# Antibody substitutions around a tryptophan-rich turn of an I36 peptidase inhibitor

A tryptophan on a loop, with another right beside it, is the landmark of this binding site. It belongs to a Nocardiopsis protein of peptidase inhibitor family I36, and the binder is an antibody Fv.

Target sequence: MSEVMRAAALTLGSAVLATALTSPPAHAQEPAAVEAAACSFYANSPYKSASKTVAARAGSSGCPNNWSFDVYLESSRWWGWARDSHVRWVGSSSRTLSAGCAGTHDHRLRIIGNNGAWTSGKTSSTVTLTC

Starting heavy and light chains: VH: QVQLVQSGAEVKKPGSSVKVSCKTSGGTFTDFYINWVRQAPGQGPEWMGRVNLNSGATNYAQKFQGRITITADKSTSTAYMELSSLTSEDTAIYYCARAVDDPDGPYLGYWGQGTLVTVSS VL: QSVLTQPPSASGTPGQRVTISCSGSSSNIGDYDVNWYQHLPGTAPKLLMSSENKPASGVPARFSGSKSGTSASLAISGLRSEDEADYYCASEDDSLGSGVFGGGTKLTVL

Predicted starting complex, target first:
Amino acid sequence: MSEVMRAAALTLGSAVLATALTSPPAHAQEPAAVEAAACSFYANSPYKSASKTVAARAGSSGCPNNWSFDVYLESSRWWGWARDSHVRWVGSSSRTLSAGCAGTHDHRLRIIGNNGAWTSGKTSSTVTLTC
Amino acid sequence: QVQLVQSGAEVKKPGSSVKVSCKTSGGTFTDFYINWVRQAPGQGPEWMGRVNLNSGATNYAQKFQGRITITADKSTSTAYMELSSLTSEDTAIYYCARAVDDPDGPYLGYWGQGTLVTVSS
Amino acid sequence: QSVLTQPPSASGTPGQRVTISCSGSSSNIGDYDVNWYQHLPGTAPKLLMSSENKPASGVPARFSGSKSGTSASLAISGLRSEDEADYYCASEDDSLGSGVFGGGTKLTVL
Repeated sequence: MSEVMRAAALTLGSAVLATALTSPPAHAQEPAAVEAAACSFYANSPYKSASKTVAARAGSSGCPNNWSFDVYLESSRWWGWARDSHVRWVGSSSRTLSAGCAGTHDHRLRIIGNNGAWTSGKTSSTVTLTC
Repeated sequence: QVQLVQSGAEVKKPGSSVKVSCKTSGGTFTDFYINWVRQAPGQGPEWMGRVNLNSGATNYAQKFQGRITITADKSTSTAYMELSSLTSEDTAIYYCARAVDDPDGPYLGYWGQGTLVTVSS
Repeated sequence: QSVLTQPPSASGTPGQRVTISCSGSSSNIGDYDVNWYQHLPGTAPKLLMSSENKPASGVPARFSGSKSGTSASLAISGLRSEDEADYYCASEDDSLGSGVFGGGTKLTVL
């Protein structure tokens, strides 16, 4: 873990302002005694993206590839929540889900993350939309 | 697996009320609804309304608005449907039902055994 | 009366194919999925088909469904005596704001 531009750095152990423009080597990334960046994810409330289309955006950031995410765009139908659209990814990404819609229904977006050891989820605010 | 067990049959007089219970157990629990459907003799099933067992939120069919009250007791996983101002036309078998958790079949796949309500003078 | 119309009865002999229709409108079947339920007297309704053509768990492959426009159809091939039951279609209706069921079709196996 981790490192950082130690600032002024950019100026670098290198010469005056002009020199530093050789690209840095793949240095990777040395660690200091610092905590790793946290994996985070979100699910935003749905909205109408067209007269008969509902959309919503979800994403993850700072997430290693042992995290997988399932995202469901849902509508509240008379019998319960329908899964109108689904996407899955690993690691960090962001996607906009969309689905056709009819009538007036409540809509929500759910994101479920799993890292092999445990599962965590978030649900957007529920919004009522008329298509 | 998922089970829905309803209260027993009732005989009621016109003008009275009935309250039917539906206790749920089993399955993976998340945010789900208990639906109430009735079927009168010689007629098709009729959706009456629903309650979210977790939040208590309800929706009622327009036909029953004003006469129906559906409630939930989250601590016992039980839903209740109360229908007031009964007439002989309310004689029916009353069912509770919920959706399956399977994304391929989200419709009402789990049903209670039914509760016969007979309204007669 | 239901906004979904089914023939009140249907019949066939063992081994035949029978179809049961369900007619609706643009405010229900035209916009929404159709489900089918089988109902044997003295028991609870059983989900038979969802999303027009997806059989529920344990439903034999001889049951199939389809939807076209504002109508749906349930087909039973290789008809058997145990298929004798009431059959209901179901959907959602915009103008009622609720789920709706058809009036039912009593299938008799001769």

Numbering runs sequentially along each chain, not by an antibody scheme. Every structure and outcome here is a computed view of the interface, not a laboratory measurement.

That tryptophan, target W78, lies among heavy W47 and L108 and light E92 and F101. Its neighbor, target W79, rests against heavy N35 and CDR-H3, while heavy R50 hydrogen-bonds to the backbone of the turn. Each step modifies the parent sequence, meaning the best design so far.

## Step 1: light G99->D

Light G99->D is predicted to underperform the parent sequence by a wide margin. This CDR-L3 glycine grazes target W78, and with aspartate there is no reliable pose to inspect. Plausibly, a charged side chain cannot fit so close to the tryptophan. Glycine stays.

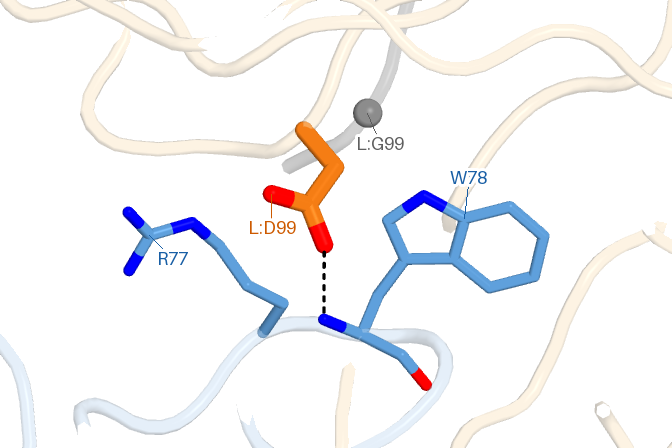
Light G99->D beside target R77 and W78, with the old residue gray, the new one orange and target residues blue. These views use one predicted model apiece and draw its polar contacts as dashes; the discussion ignores those that don't recur across predictions.

## Step 2: heavy D31->Y + light S91->V

In the heavy D31->Y + light S91->V variant, the modelled hold on the target is weaker. Heavy D31, in CDR-H1, forms a salt bridge with target R108, whereas tyrosine only brushes target W81. Light position 91, in CDR-L3, skims target W78 with either side chain, and elsewhere heavy Y107 stops packing against target W79. The lost charge pair is a reasonable suspect, but neither substitution is tested alone. Both are dropped.

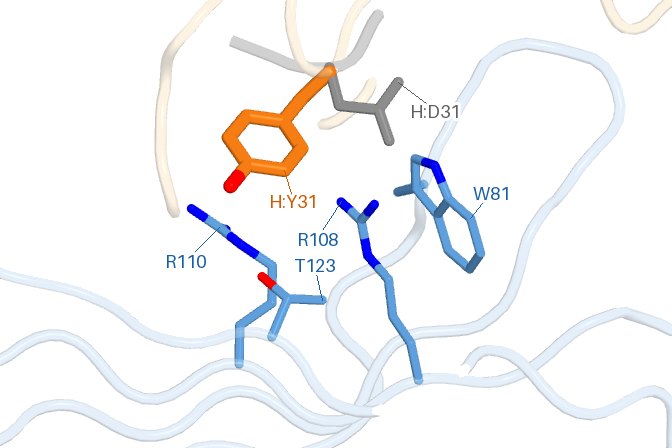
Heavy D31->Y with target W81, R108, R110 and T123.

## Step 3: light G99->R

With light G99->R, the binder is expected to bind far less avidly. Glycine's marginal contact with target W78 again gives way to a complex that cannot be placed with confidence. Since opposite charges fare alike, the likely problem is size, burial of any charge, or a backbone shape that needs glycine. The parent sequence stands.

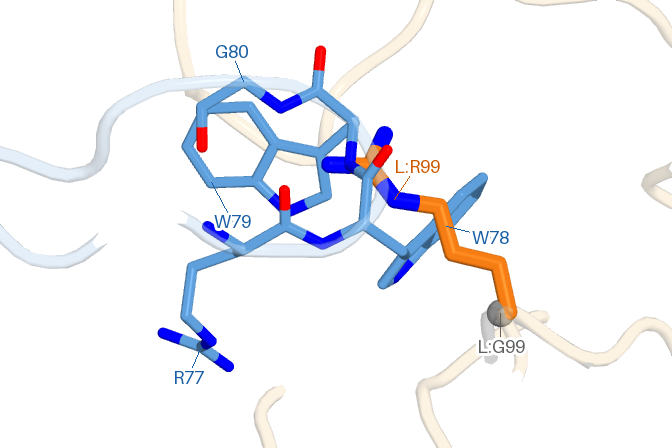
Light G99->R laid onto the parent's pose, with target R77, W78, W79 and G80.

## Step 4: heavy Y107->F

The heavy Y107->F variant, set against the parent sequence, is computed to be an equivalent binder. Either ring lies against target W79 from this CDR-H3 position, which suggests that the tyrosine hydroxyl contributes little. The substitution is not kept.

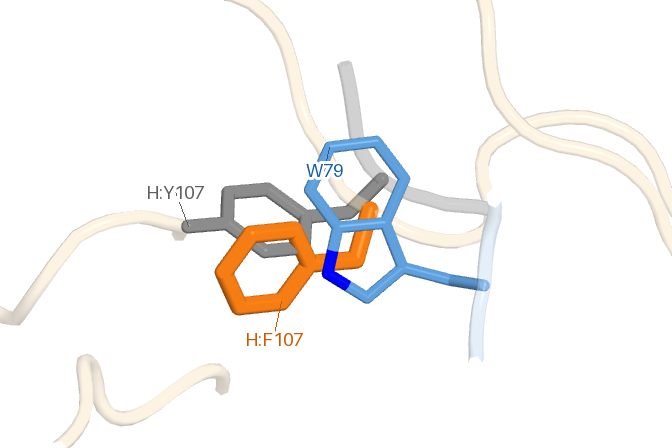
Heavy Y107->F beside target W79.

## Step 5: heavy Y107->G

For heavy Y107->G, the predicted binding outlook is positive. Removing the ring leaves only a glancing contact with target W79, but the light chain gains: light A90 now packs against target W78, and light E92 hydrogen-bonds to that residue's backbone.

One reading is that either aromatic ring keeps the target's turn from settling between the chains, and glycine supplies room or flexibility. A side chain can touch the target and still cost more than it gives. This variant becomes the parent sequence.

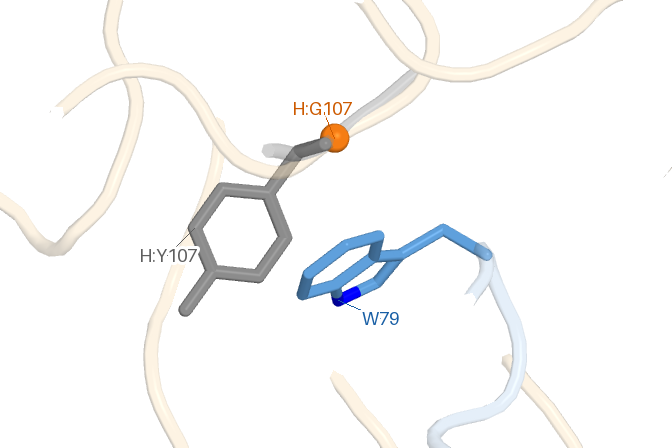
Heavy Y107->G beside target W79.

## Step 6: heavy D104->E

Heavy D104->E roughly matches the parent sequence in predicted binding. Neither acid makes a lasting target contact from this CDR-H3 position, so the extra methylene appears to reach nothing useful. Aspartate stays.

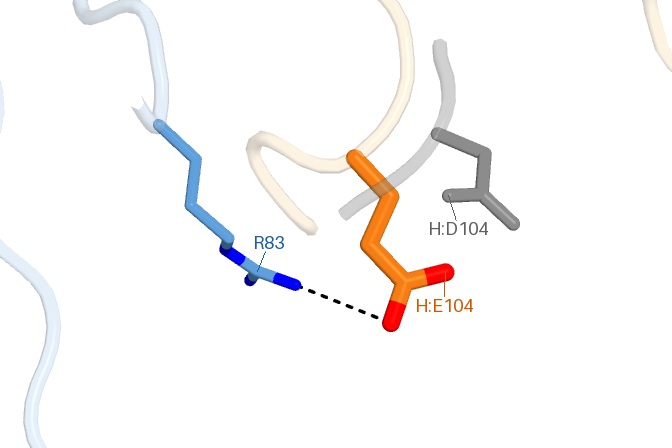
Heavy D104->E near target R83, with the old binder laid onto the new pose.

## Step 7: heavy N52->Y

In the heavy N52->Y variant, the computed hold on the target is stronger. The CDR-H2 asparagine has no stable partner on the target, while tyrosine hydrogen-bonds to target R108. The bond from heavy R50 to the backbone of target W78, seen at the start, also reappears. The longer, stiffer side chain probably spans a gap that asparagine cannot. Heavy Y52 joins heavy G107 in the parent sequence.

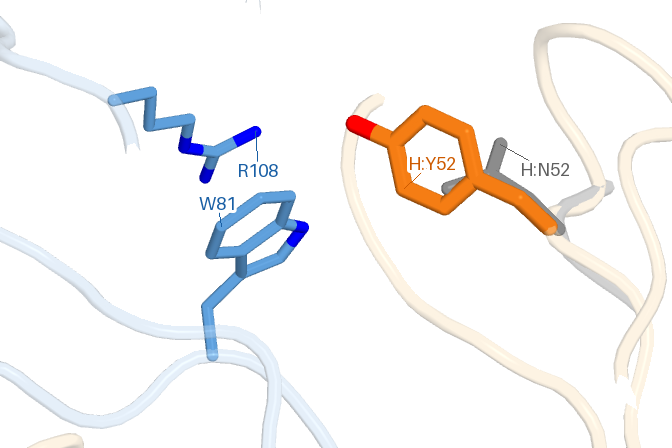
Heavy N52->Y with target W81 and R108, the old binder laid onto the new pose.

## Step 8: heavy S55->T

With heavy S55->T, the binder is expected to bind much as before. This CDR-H2 position engages the target with neither serine nor threonine, so the added methyl group has no evident job. It is not carried forward.

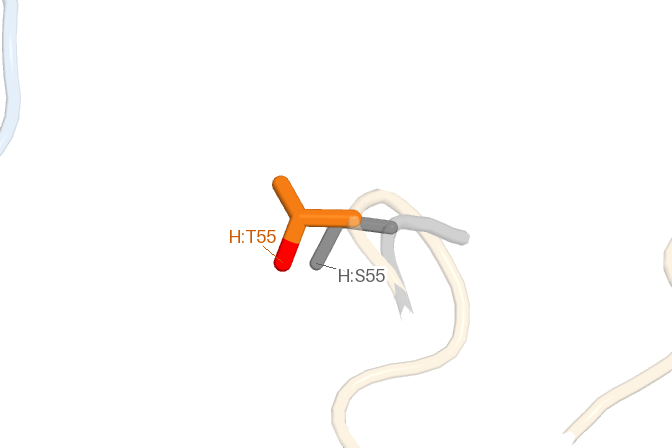
Heavy S55->T, with no target residue near enough to draw.

## Step 9: heavy R50->I

Set against the parent sequence, heavy R50->I is a far weaker predicted binder. The CDR-H2 arginine hydrogen-bonds to target S76 and to the backbone of target R77 and W78. Isoleucine's side chain can do none of this; it leans on target W79, and the pose shifts.

New contacts appear: heavy Y33 bonds to target W81, and salt bridges link heavy D101 to target R83 and light E92 to target R77. However, heavy D31 and Y52 both release target R108, and heavy Y33 loses target S76. Arginine seems to fix the alignment on which these neighbors depend, and it stays.

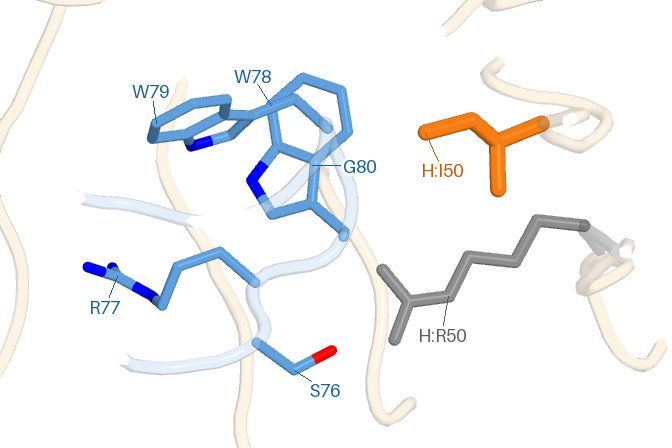
Heavy R50->I with target S76 through G80.

## Step 10: light D31->E

The predicted binding outlook for light D31->E is neutral. Both acids sit against target A102 from CDR-L1. An alanine offers no charge to pair with, which may be why extra reach gains nothing. The parent sequence is unchanged.

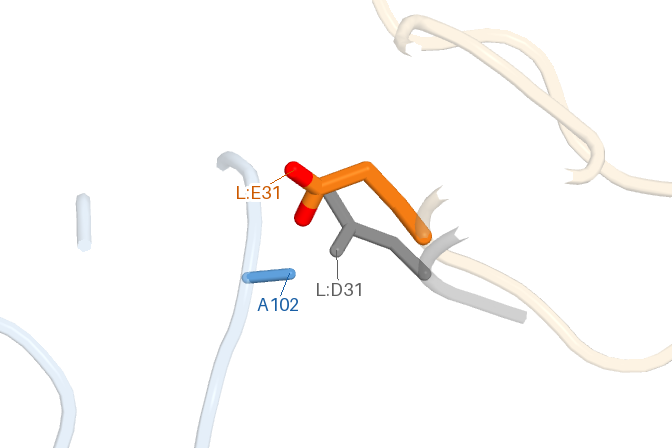
Light D31->E beside target A102.

## Step 11: heavy R50->Y

Heavy R50->Y falls far short of the parent sequence in modelled binding. Tyrosine packs against target W78 in place of arginine's hydrogen bonds to target S76 and the turn's backbone. Heavy Y33 again switches its bond from target S76 to W81, and light S91 and E92 lose their hydrogen bonds to target W78.

Neither an aliphatic nor an aromatic replacement serves here, which points to a need for the guanidinium group and its spread of hydrogen-bond donors. Arginine is retained.

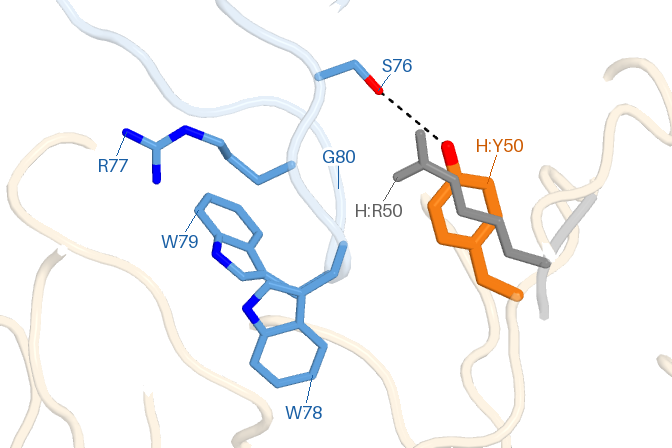
Heavy R50->Y with target S76 through G80.

## Step 12: heavy Y33->Q

In the heavy Y33->Q variant, the predicted grip is much weaker. In the parent, this CDR-H1 tyrosine hydrogen-bonds to target S76 and lies across target G80 and W81. Glutamine keeps only the contact with target G80. Heavy Y52 now packs against target W81, but both it and heavy D31 lose target R108.

A flexible amide apparently cannot replace a ring that offers both a flat surface and a precisely placed hydroxyl. Tyrosine stays.

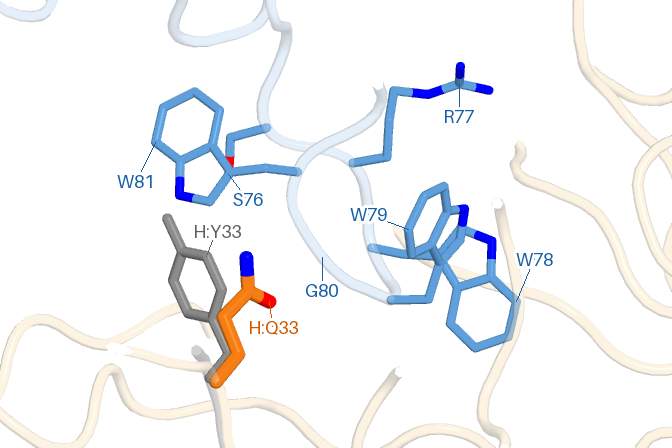
Heavy Y33->Q with target S76 through W81.

## Step 13: heavy A57->K + heavy P106->G

With heavy A57->K + heavy P106->G, the binder is expected to bind more avidly. In CDR-H2, an alanine with no regular target contact becomes a lysine that forms a salt bridge with target D106. In CDR-H3, proline's packing against target W79 dwindles to a faint touch with glycine. Meanwhile light D33 gains a salt bridge with target R77 and a hydrogen bond to target W79.

The benefit could come from the lysine's charge, from a looser loop that lets the light chain approach, or from both; no variant separates them. Both substitutions enter the parent sequence.

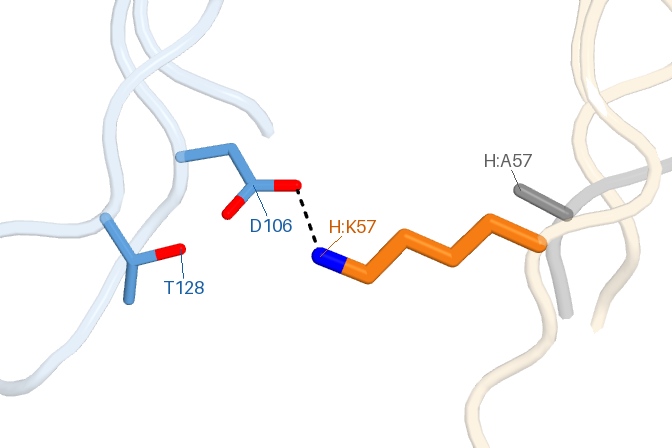
Heavy A57->K with target D106 and T128.

## Step 14: heavy D104->E

Set against this new parent sequence, heavy D104->E is computed to bind equivalently. Even with glycine now at heavy position 106, neither acid finds a consistent partner on the target. Aspartate remains.

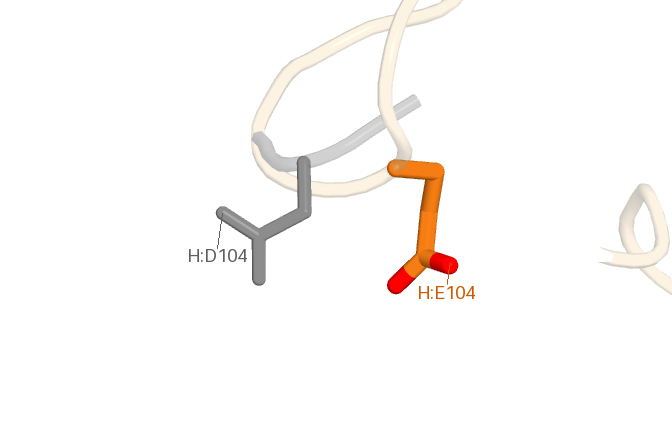
Heavy D104->E, with no target residue within drawing range.

## Step 15: heavy D104->E + heavy G105->K

For heavy D104->E + heavy G105->K, the modelled binding outlook is neutral. Glutamate now forms a salt bridge with target R83 that aspartate lacks, while heavy position 105 just grazes target W79 as either glycine or lysine. The contacts do not explain why the bridge brings no gain, though charge pairs often barely repay the cost of shedding water. Neither substitution is kept.

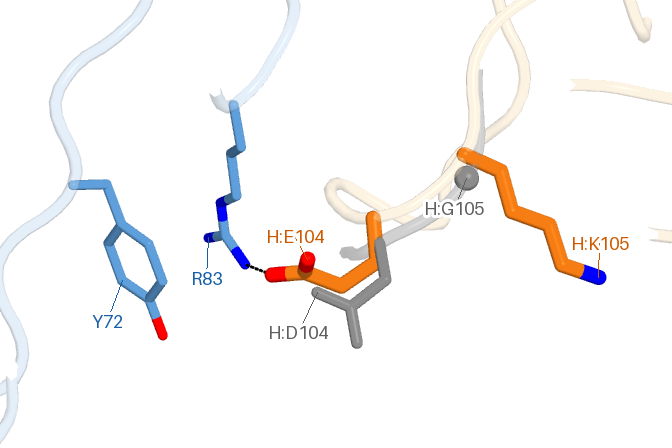
Heavy D104->E + heavy G105->K with target Y72 and R83.

## Step 16: heavy D104->E + light G97->E

Heavy D104->E + light G97->E is predicted to perform on a par with the parent sequence. Neither the CDR-H3 position nor the CDR-L3 position holds a target contact before or after, so the added negative charge seems to find no partner. The pair is set aside.

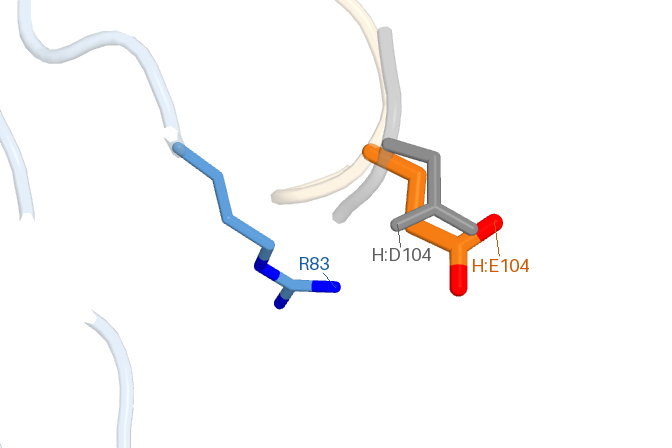
Heavy D104->E near target R83.

## The resulting design

The best design overall comes from step 13 and carries heavy N52->Y + A57->K + P106->G + Y107->G, with the light chain unchanged. It is predicted to bind far better than the starting antibody, and its interface is modelled with confidence.

Final sequence: VH: QVQLVQSGAEVKKPGSSVKVSCKTSGGTFTDFYINWVRQAPGQGPEWMGRVYLNSGKTNYAQKFQGRITITADKSTSTAYMELSSLTSEDTAIYYCARAVDDPDGGGLGYWGQGTLVTVSS VL: QSVLTQPPSASGTPGQRVTISCSGSSSNIGDYDVNWYQHLPGTAPKLLMSSENKPASGVPARFSGSKSGTSASLAISGLRSEDEADYYCASEDDSLGSGVFGGGTKLTVL

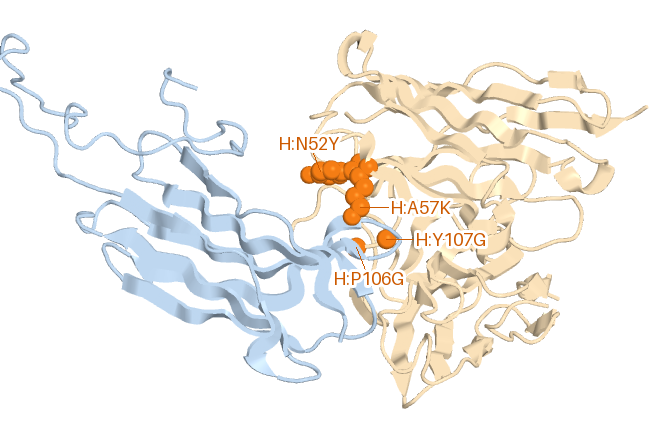
The whole final complex, with the target pale blue, the binder pale orange and the side chains that differ from the start as orange spheres.

## What this target wants from a binder

The predictions favor a close-fitting, largely hydrophobic pocket for the target's loop tryptophans. Heavy W47 and L108 and light A90, E92 and F101 surround target W78, while heavy A99 and L108 meet target W79. Glycine is preferred nearby: at light 99, at heavy 107 and, at least alongside heavy K57, at heavy 106.

They also favor polar groups that hold the turn in place. Heavy 50 calls for arginine, which bonds to target S76 and the backbone of target R77 and W78. Heavy 33 calls for tyrosine, which bonds to target S76 and covers target G80 and W81. Heavy N35 and light D33, S91 and E92 add bonds to the turn, and light Y32 bonds to the backbone of target A102 and G103, although none of these is tested alone.

Farther out, the favored design complements the target's charges. Heavy D31 pairs with target R108 and R110, heavy Y52 reaches target R108, and heavy K57 pairs with target D106.

The predictions argue against charged side chains at light 99, an aromatic ring at heavy 107, glutamine at heavy 33, and trading the hydrogen bonds of heavy R50 for packing. They are largely indifferent to conservative changes at heavy 55, heavy 104 and light 31. Above all, they favor substitutions that add reach or make room while preserving the hydrogen bonds around the tryptophan turn.